The binder covered a face of the single-stranded DNA-binding protein from a Nitrospinota bacterium, made up of several strands, a short helix beside them and the acidic C-terminal tail.

Target sequence: MAQMNSVYLRGNMTRDPEKRFLPSGNSVVSFGFAVNRRYRSGDEWKEDTCFVDVVVYGRQGDWVMEQTSKGSPLVVEGRLSYRAWEAQDGSRRSKHEVVANNVHFLSTRAEMTGGGGARSTESYTPPAQDSPMTDDDIPF

Starting binder, an 83-residue minibinder: GPSPKEREEGYQIFLNALDPVLEDLVYFDFNRDELSAEELAALIEKHRAQGKLMLAYAKRFPDDKNARSLVIMAYRKYKRMQQ

Predicted complex (target, then binder):
């Protein structure tokens, strides 16, 4: 039986995305990601930040490379993944990362005050609808 | 038209609605078969209400195409809950 493993994050990229190629020839795009939270401690509100690496395969990775940079706000839907490897110095390394199923772009503060960007408005989601729908016609 | 402050305030309302949409999707996807009819109806109505807030922002600021994409995602999930 499959277990539950689902991660939803809204945050900001900590570095520019980087594309690499696997031995199979397939590409992977990776970036650091920061997620802030606020919590109450006594009578004060405090903040901390969770840092995690995100990896994105395939076409969504290409969109991330084209559309984002350090600081870009995103929504990431994916799973928590553990990997381990041997570093160049022979040491064993490991980390947890989020493998994205979906990445959704958010508008930056500059885009909200200066107008919209051209290609930053489209998130990668495979089209599943048989008919197009506009915002004016979305019947909740 | 709306001032930059009004746009920022509207966008914050949009983000505040988006977060529960994302949280409830995980809950629905993994607990669907265990929800009572009453619990499911409440979840669907909550999701509808949050989606309407997201949609209101996207209609007011149609140049924010990223917001539009997220409204479409929320709507698709809402339809799935109603099956």

At the outset, the binder's helix 1 lay across the target's Y8, R10 and V75 and reached R109 and M112. Helix 3 met the target's H104 through S107, and helices 2 and 3 together held the tail, including I138 and F140. All structures and outcomes here were computed, so every statement about binding is a prediction and not a measurement. Each variant was built on the best design so far, called the baseline, and substitutions always refer to binder positions.

## Variant 1: E8V, L22S, K52M

In the starting design, E8 formed a salt bridge with the target's R109, L22 packed against its Y8 and V75, and K52 lay against its F140. The prediction for these substitutions was a much worse binder.

No reliable pose emerged. Valine cannot pair with arginine, and serine is too small and polar to replace leucine on a hydrophobic patch. Either loss could have mattered, as could the removal of the lysine's charge.

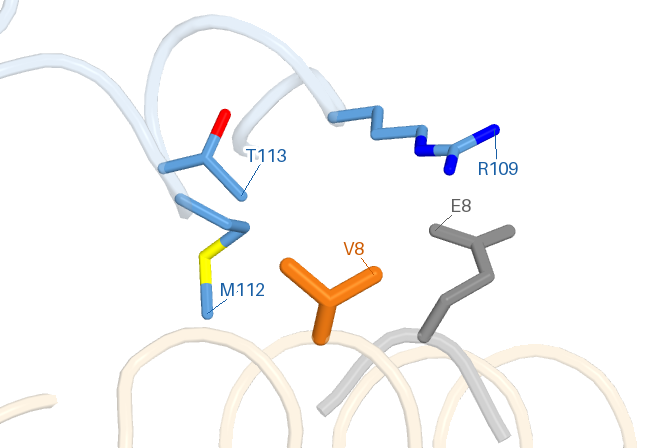
E8V near the target's R109 and M112, with the old side chain in gray, the new one in orange and target residues in blue. Throughout, dashed lines are the polar contacts of just the one model drawn; some don't hold up in repeat predictions, and the text doesn't count them.

## Variant 2: R7Y, K59G, D64R

R7 rested on the target's M112 and hydrogen-bonded to its backbone, K59 touched the target's D136, and D64 hydrogen-bonded to its S107. In silico, affinity declined sharply relative to the baseline.

The complex could not be modelled with confidence. Glycine may have loosened helix 2, and D64R reversed the charge of a hydrogen-bond acceptor, but the effects could not be separated.

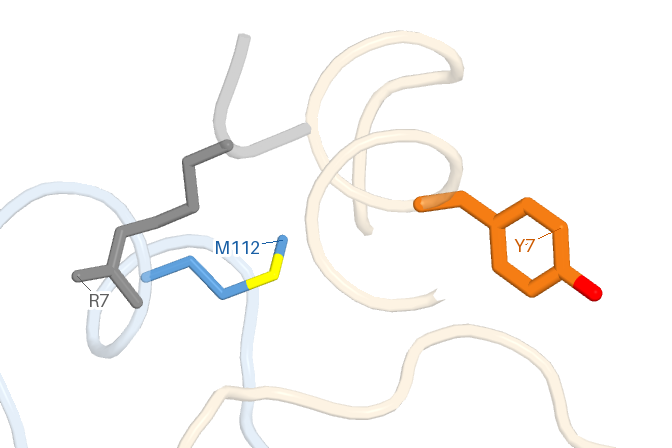
R7Y beside the target's M112, with the variant laid onto the earlier design's pose.

## Variant 3: L15M, Y57M

L15 packed against the target's R10, while Y57 only grazed its M112. Introducing methionine at both positions decreased the predicted affinity.

The binder's placement again became uncertain. Flexible methionines may have supported the interface or the helical bundle less well than the original side chains.

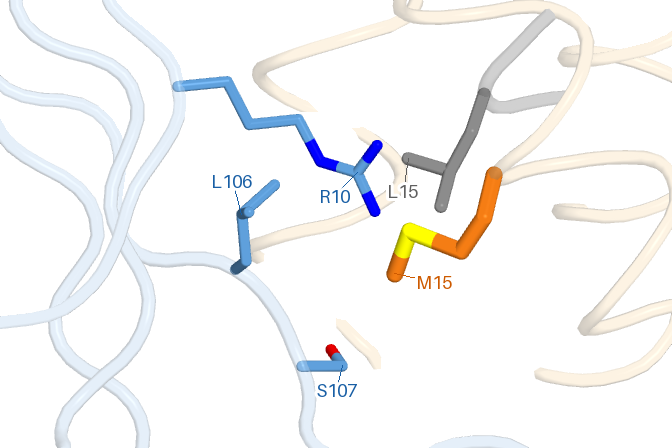
L15M with the target's R10, L106 and S107.

## Variant 4: L55Y

L55, in helix 2, contacted D135, I138 and F140 of the target's tail. Set against the baseline, the variant's computed affinity came out even, and the substitution was not kept.

The tyrosine lay against the target's D137 instead. The binder's R68 lost its salt bridge to the target's D135, while the binder's L25 gained contact with the target's Y8. The larger ring seems to have traded contacts without a net benefit.

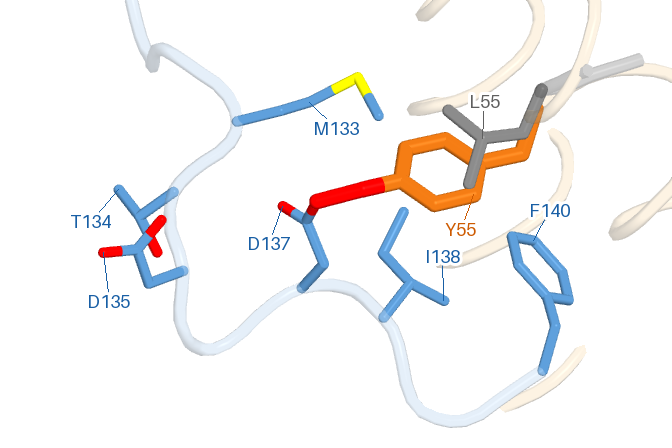
L55Y among the target's D135, D137, I138 and F140.

## Variant 5: G51L, Y75W, R76Q

G51 lay at the fringe of the target's F140, Y75 packed against its M133 and I138 through F140, and R76 touched its Q129. Together, the substitutions did not appreciably alter predicted affinity, so the baseline stayed.

The pose shifted. L51 reached the target's M133, and W75 contacted M133 through D135 and I138, with a hydrogen bond to D135. Q76 found no lasting partner, and the binder's R68 lost its salt bridge. Gains and losses along the tail plausibly cancelled.

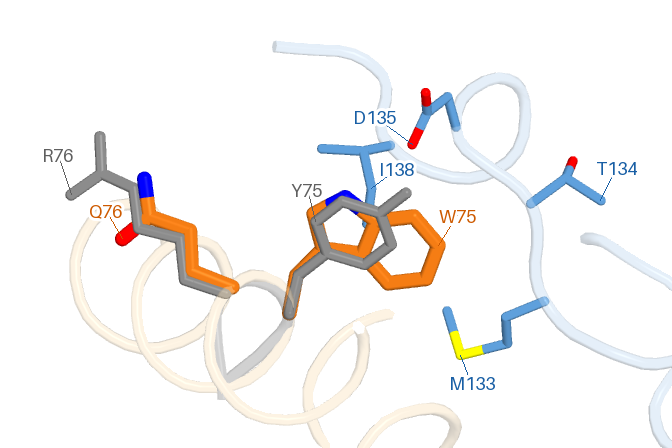
Y75W and R76Q with the target's M133, T134, D135 and I138, the old binder laid onto the new pose.

## Variant 6: K77P

K77, in helix 3, made only glancing contact with the target's Y8 and E77. Against this target, proline made for a far worse predicted binder.

There was no dependable pose. Proline lacks the backbone NH that a helix needs, so it probably distorted helix 3, which carried much of the interface.

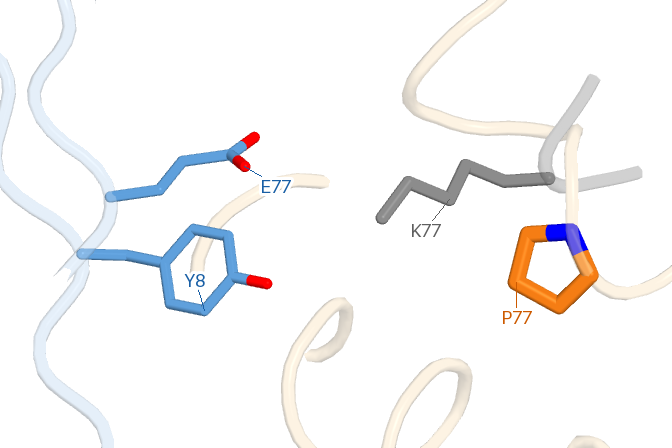
K77P near the target's Y8 and E77, with the variant laid onto the earlier design's pose.

## Variant 7: L22D, F30L

L22 covered the target's Y8 and V75, and F30 lay against its M4 and S6. This pair was predicted to be a much poorer binder.

No trustworthy pose was found. Aspartate would put a charge on a hydrophobic patch near the target's acidic E77. Both polar replacements of L22 fared badly, suggesting a need for a nonpolar side chain, although neither was tested alone.

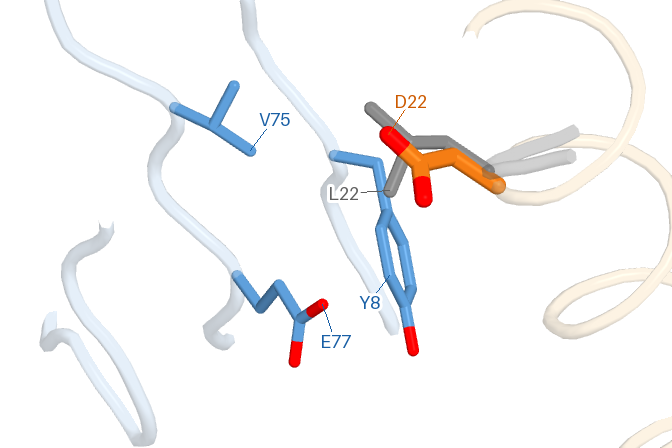
L22D near the target's Y8, V75 and E77, with the variant laid onto the earlier design's pose.

## Variant 8: V26T, Y78W

V26 packed against the target's Y8, and Y78 against its F140. Modelled affinity improved greatly, and this variant became the baseline.

W78 kept the contact with F140, while T26 only brushed Y8. The binder's L25 now packed on the target's Y8, and the binder's D29 hydrogen-bonded to the target's S6 and Y8, though the binder's R7 lost its hydrogen bond. A broader ring against the tail may have helped, as may a better seating of helix 1, but neither substitution could be credited alone.

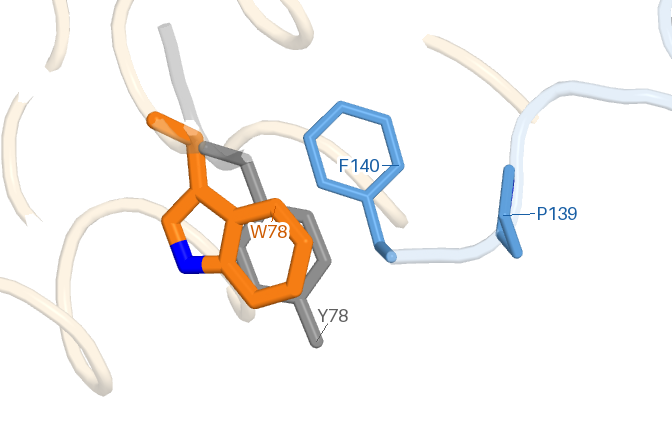
Y78W beside the target's P139 and F140.

## Variant 9: D29S

In the new baseline, D29 touched the target's S6 and hydrogen-bonded to S6 and Y8. Introducing serine increased the predicted affinity, and the substitution was carried forward.

S29 hydrogen-bonded to the backbone of the target's S6. The binder's T26 now bonded to the backbone of the target's Y8 and packed against its V7, and the binder's L22 reached the target's R10, while the binder's F30 left the target's M4. A small, uncharged side chain probably let helix 1 settle against the strand, where hydroxyl groups could satisfy exposed backbone.

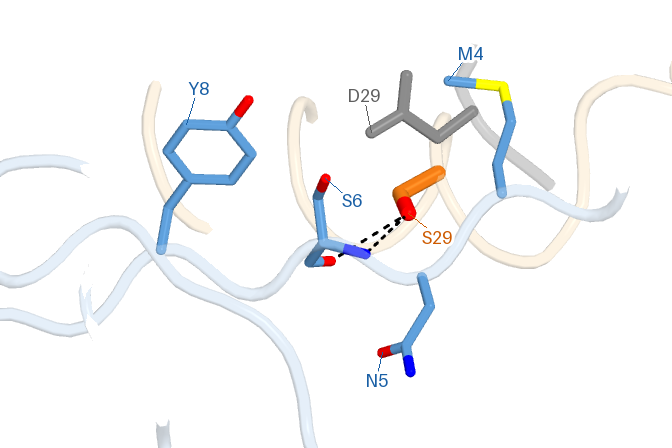
D29S with the target's M4, N5, S6 and Y8.

## Variant 10: A49E

A49, in helix 2, had no lasting contact with the target. The variant's expected affinity came out level with the baseline, which was retained.

The glutamate made no lasting contact either, so its charge presumably sat too far from the target to matter.

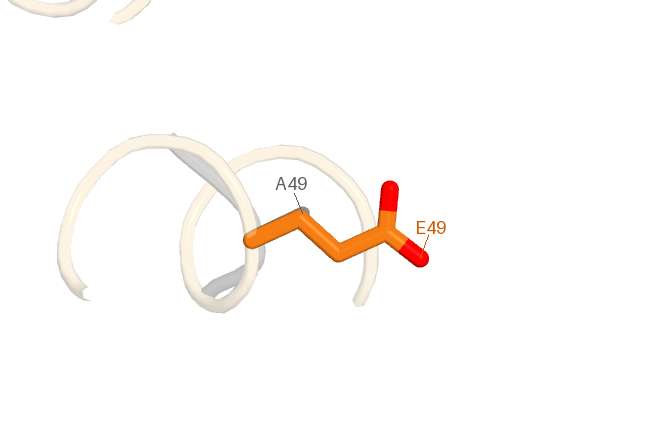
A49E, with no target residue close enough to be drawn.

## Variant 11: S69N, M73L

S69 skimmed the target's H104, and M73 packed against it. These changes left the computed affinity about the same and were not adopted.

N69 had no steady partner, while L73 preserved the packing on H104. Leucine apparently supplied much the same nonpolar surface as methionine.

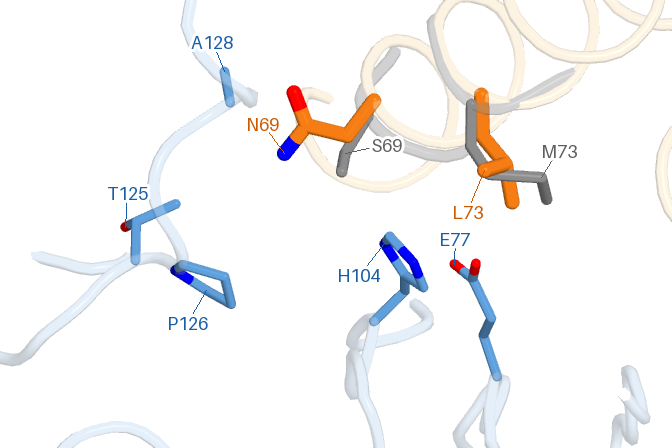
S69N and M73L near the target's E77, H104 and P126.

## Variant 12: F14Y, E34K, S69N

Neither F14 nor E34 made steady contact with the target, and S69 only skimmed its H104. This combination made for a better predicted binder and became the baseline.

Y14 and K34 stayed clear of the target, and N69 just grazed its Y124. The binder's Y11 lost a hydrogen bond to the backbone of the target's S107, and the binder's L55 lost contact with the target's F140. These contacts did not explain the gain, so an indirect effect on fold or charge remained possible.

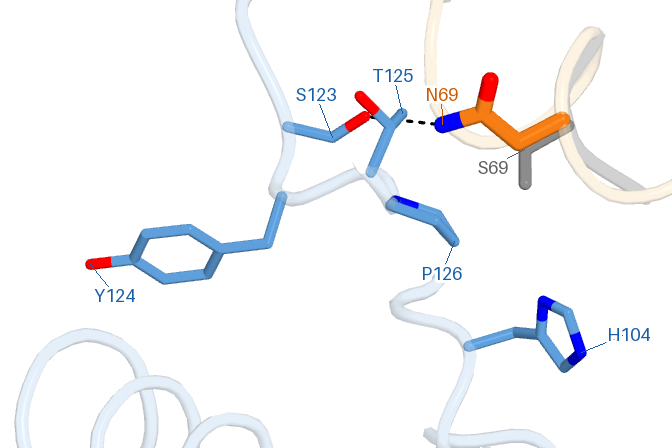
S69N near the target's H104, S123 and Y124.

## Variant 13: N69Y

N69 sat at the edge of the interface, in faint contact with the target's Y124. The prediction for tyrosine here was a far worse binder, and the baseline stood.

Y69 packed against the target's P126 and M133, and some contacts appeared elsewhere. However, the binder's L22, R48 and N66 lost their respective links to the target's R10, F140 backbone and L106. The bulky ring may have displaced the stretch leading to the tail and unsettled the wider fit. New contacts alone did not guarantee a better prediction.

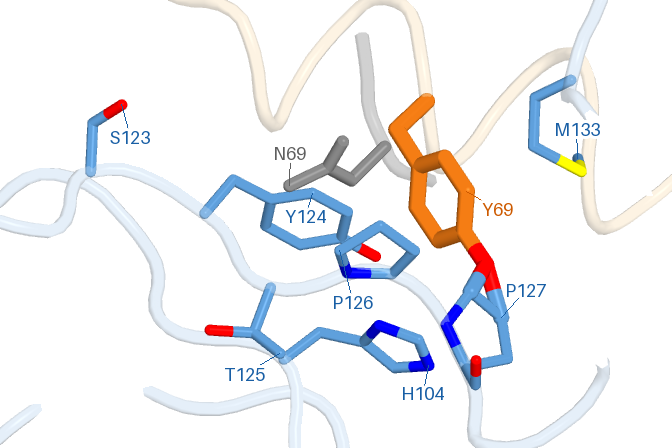
N69Y with the target's H104, Y124, P126 and M133.

## Variant 14: D64E

D64, in the loop before helix 3, hydrogen-bonded to the target's S107. With glutamate, modelled affinity declined relative to the baseline.

E64 kept the hydrogen bond, but the binder's N66 lost its packing on the target's L106. Since the charge was unchanged, the extra length probably disturbed the spacing at the start of the helix.

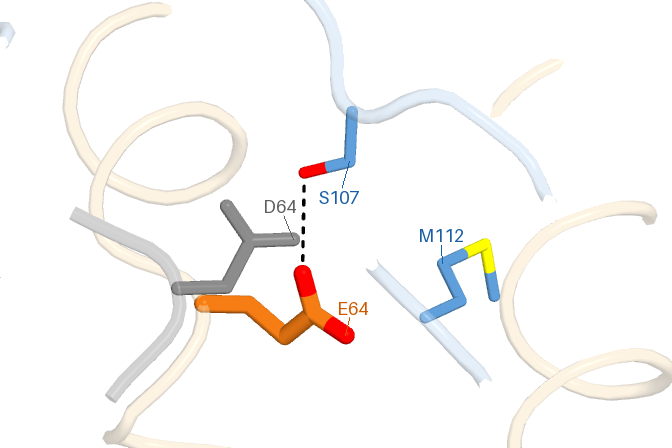
D64E with the target's S107 and M112.

## Variant 15: N66K, Y75M

N66 lay against the target's F105 and L106, and Y75 against its M133 and I138 through F140. Introducing the pair lowered the predicted affinity.

K66 kept its packing and added a salt bridge to the target's E111, and the binder's K59 gained one to the target's D135. But M75 no longer reached the target's M133, and the binder's R68 and V71 lost their hold on the M133 backbone and I138. Losing the aromatic ring may have outweighed the new charge pairs, though the lysine could also have contributed.

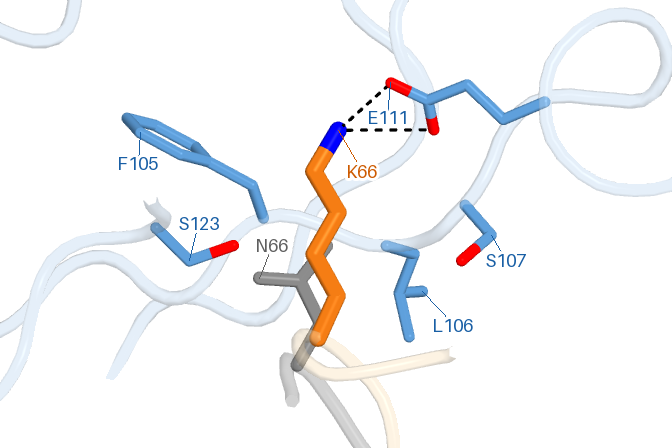
N66K with the target's F105, L106 and E111.

## Variant 16: F30I, A58S

F30 by now packed against the target's N5 and V7, while A58 only brushed its D135. The variant's computed affinity came out behind the baseline.

S58 hydrogen-bonded to D135, but I30 made no steady contact, and the binder's T26 lost its packing on the target's V7. Isoleucine probably lacked the reach of the phenyl ring. F30L had also appeared in a poorer variant, but neither replacement was isolated.

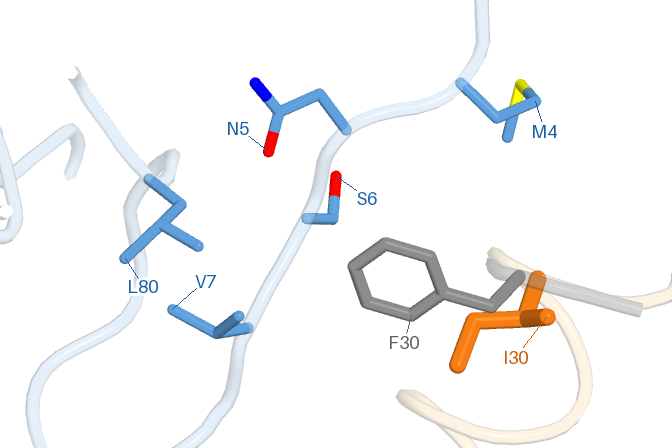
F30I near the target's N5, S6, V7 and L80.

## What this target wants from a binder

The best design was variant 12, carrying F14Y, V26T, D29S, E34K, S69N and Y78W. It had a confidently modelled interface and was predicted to bind far better than the start.

Final sequence: GPSPKEREEGYQIYLNALDPVLEDLTYFSFNRDKLSAEELAALIEKHRAQGKLMLAYAKRFPDDKNARNLVIMAYRKWKRMQQ

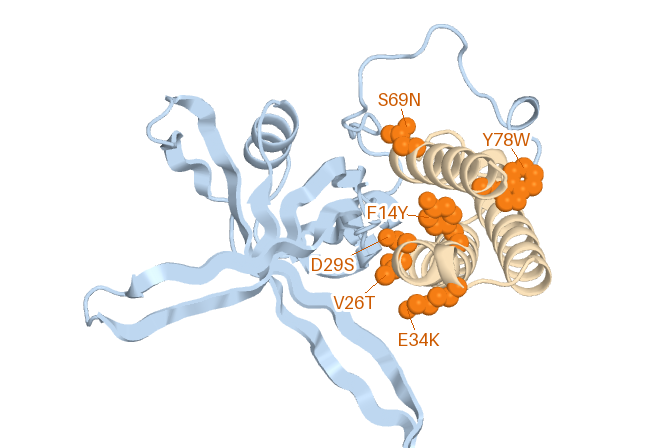
The whole final complex, with the target in pale blue, the binder in pale orange and side chains that differ from the start as orange spheres.

Along the target's first strand, the predictions favored nonpolar packing from the binder's L15, L22, L25 and F30, with small hydroxyl side chains at 26 and 29 bonding to the target's backbone. Serine at 29 was the one gain traced to a single substitution. The binder's E8 and D19 supplied salt bridges to the target's R109 and R10.

Around the target's H104 through S107, the favored arrangement was a short acidic D64, packing from N66 and L70, and methionine or leucine at 73. The tail was best held by aromatic rings at binder positions 75 and 78, supported by L55, V71 and I72, with R48 and R68 bonding to its backbone. The binder's K77 engaged the target's Y8 and E77.

The predictions argued against proline in helix 3, a bulky ring at 69 and a longer acid at 64. Less certainly, because other substitutions came with them, they disfavored polar residues at 22 and the loss of an aromatic ring at 30 or 75.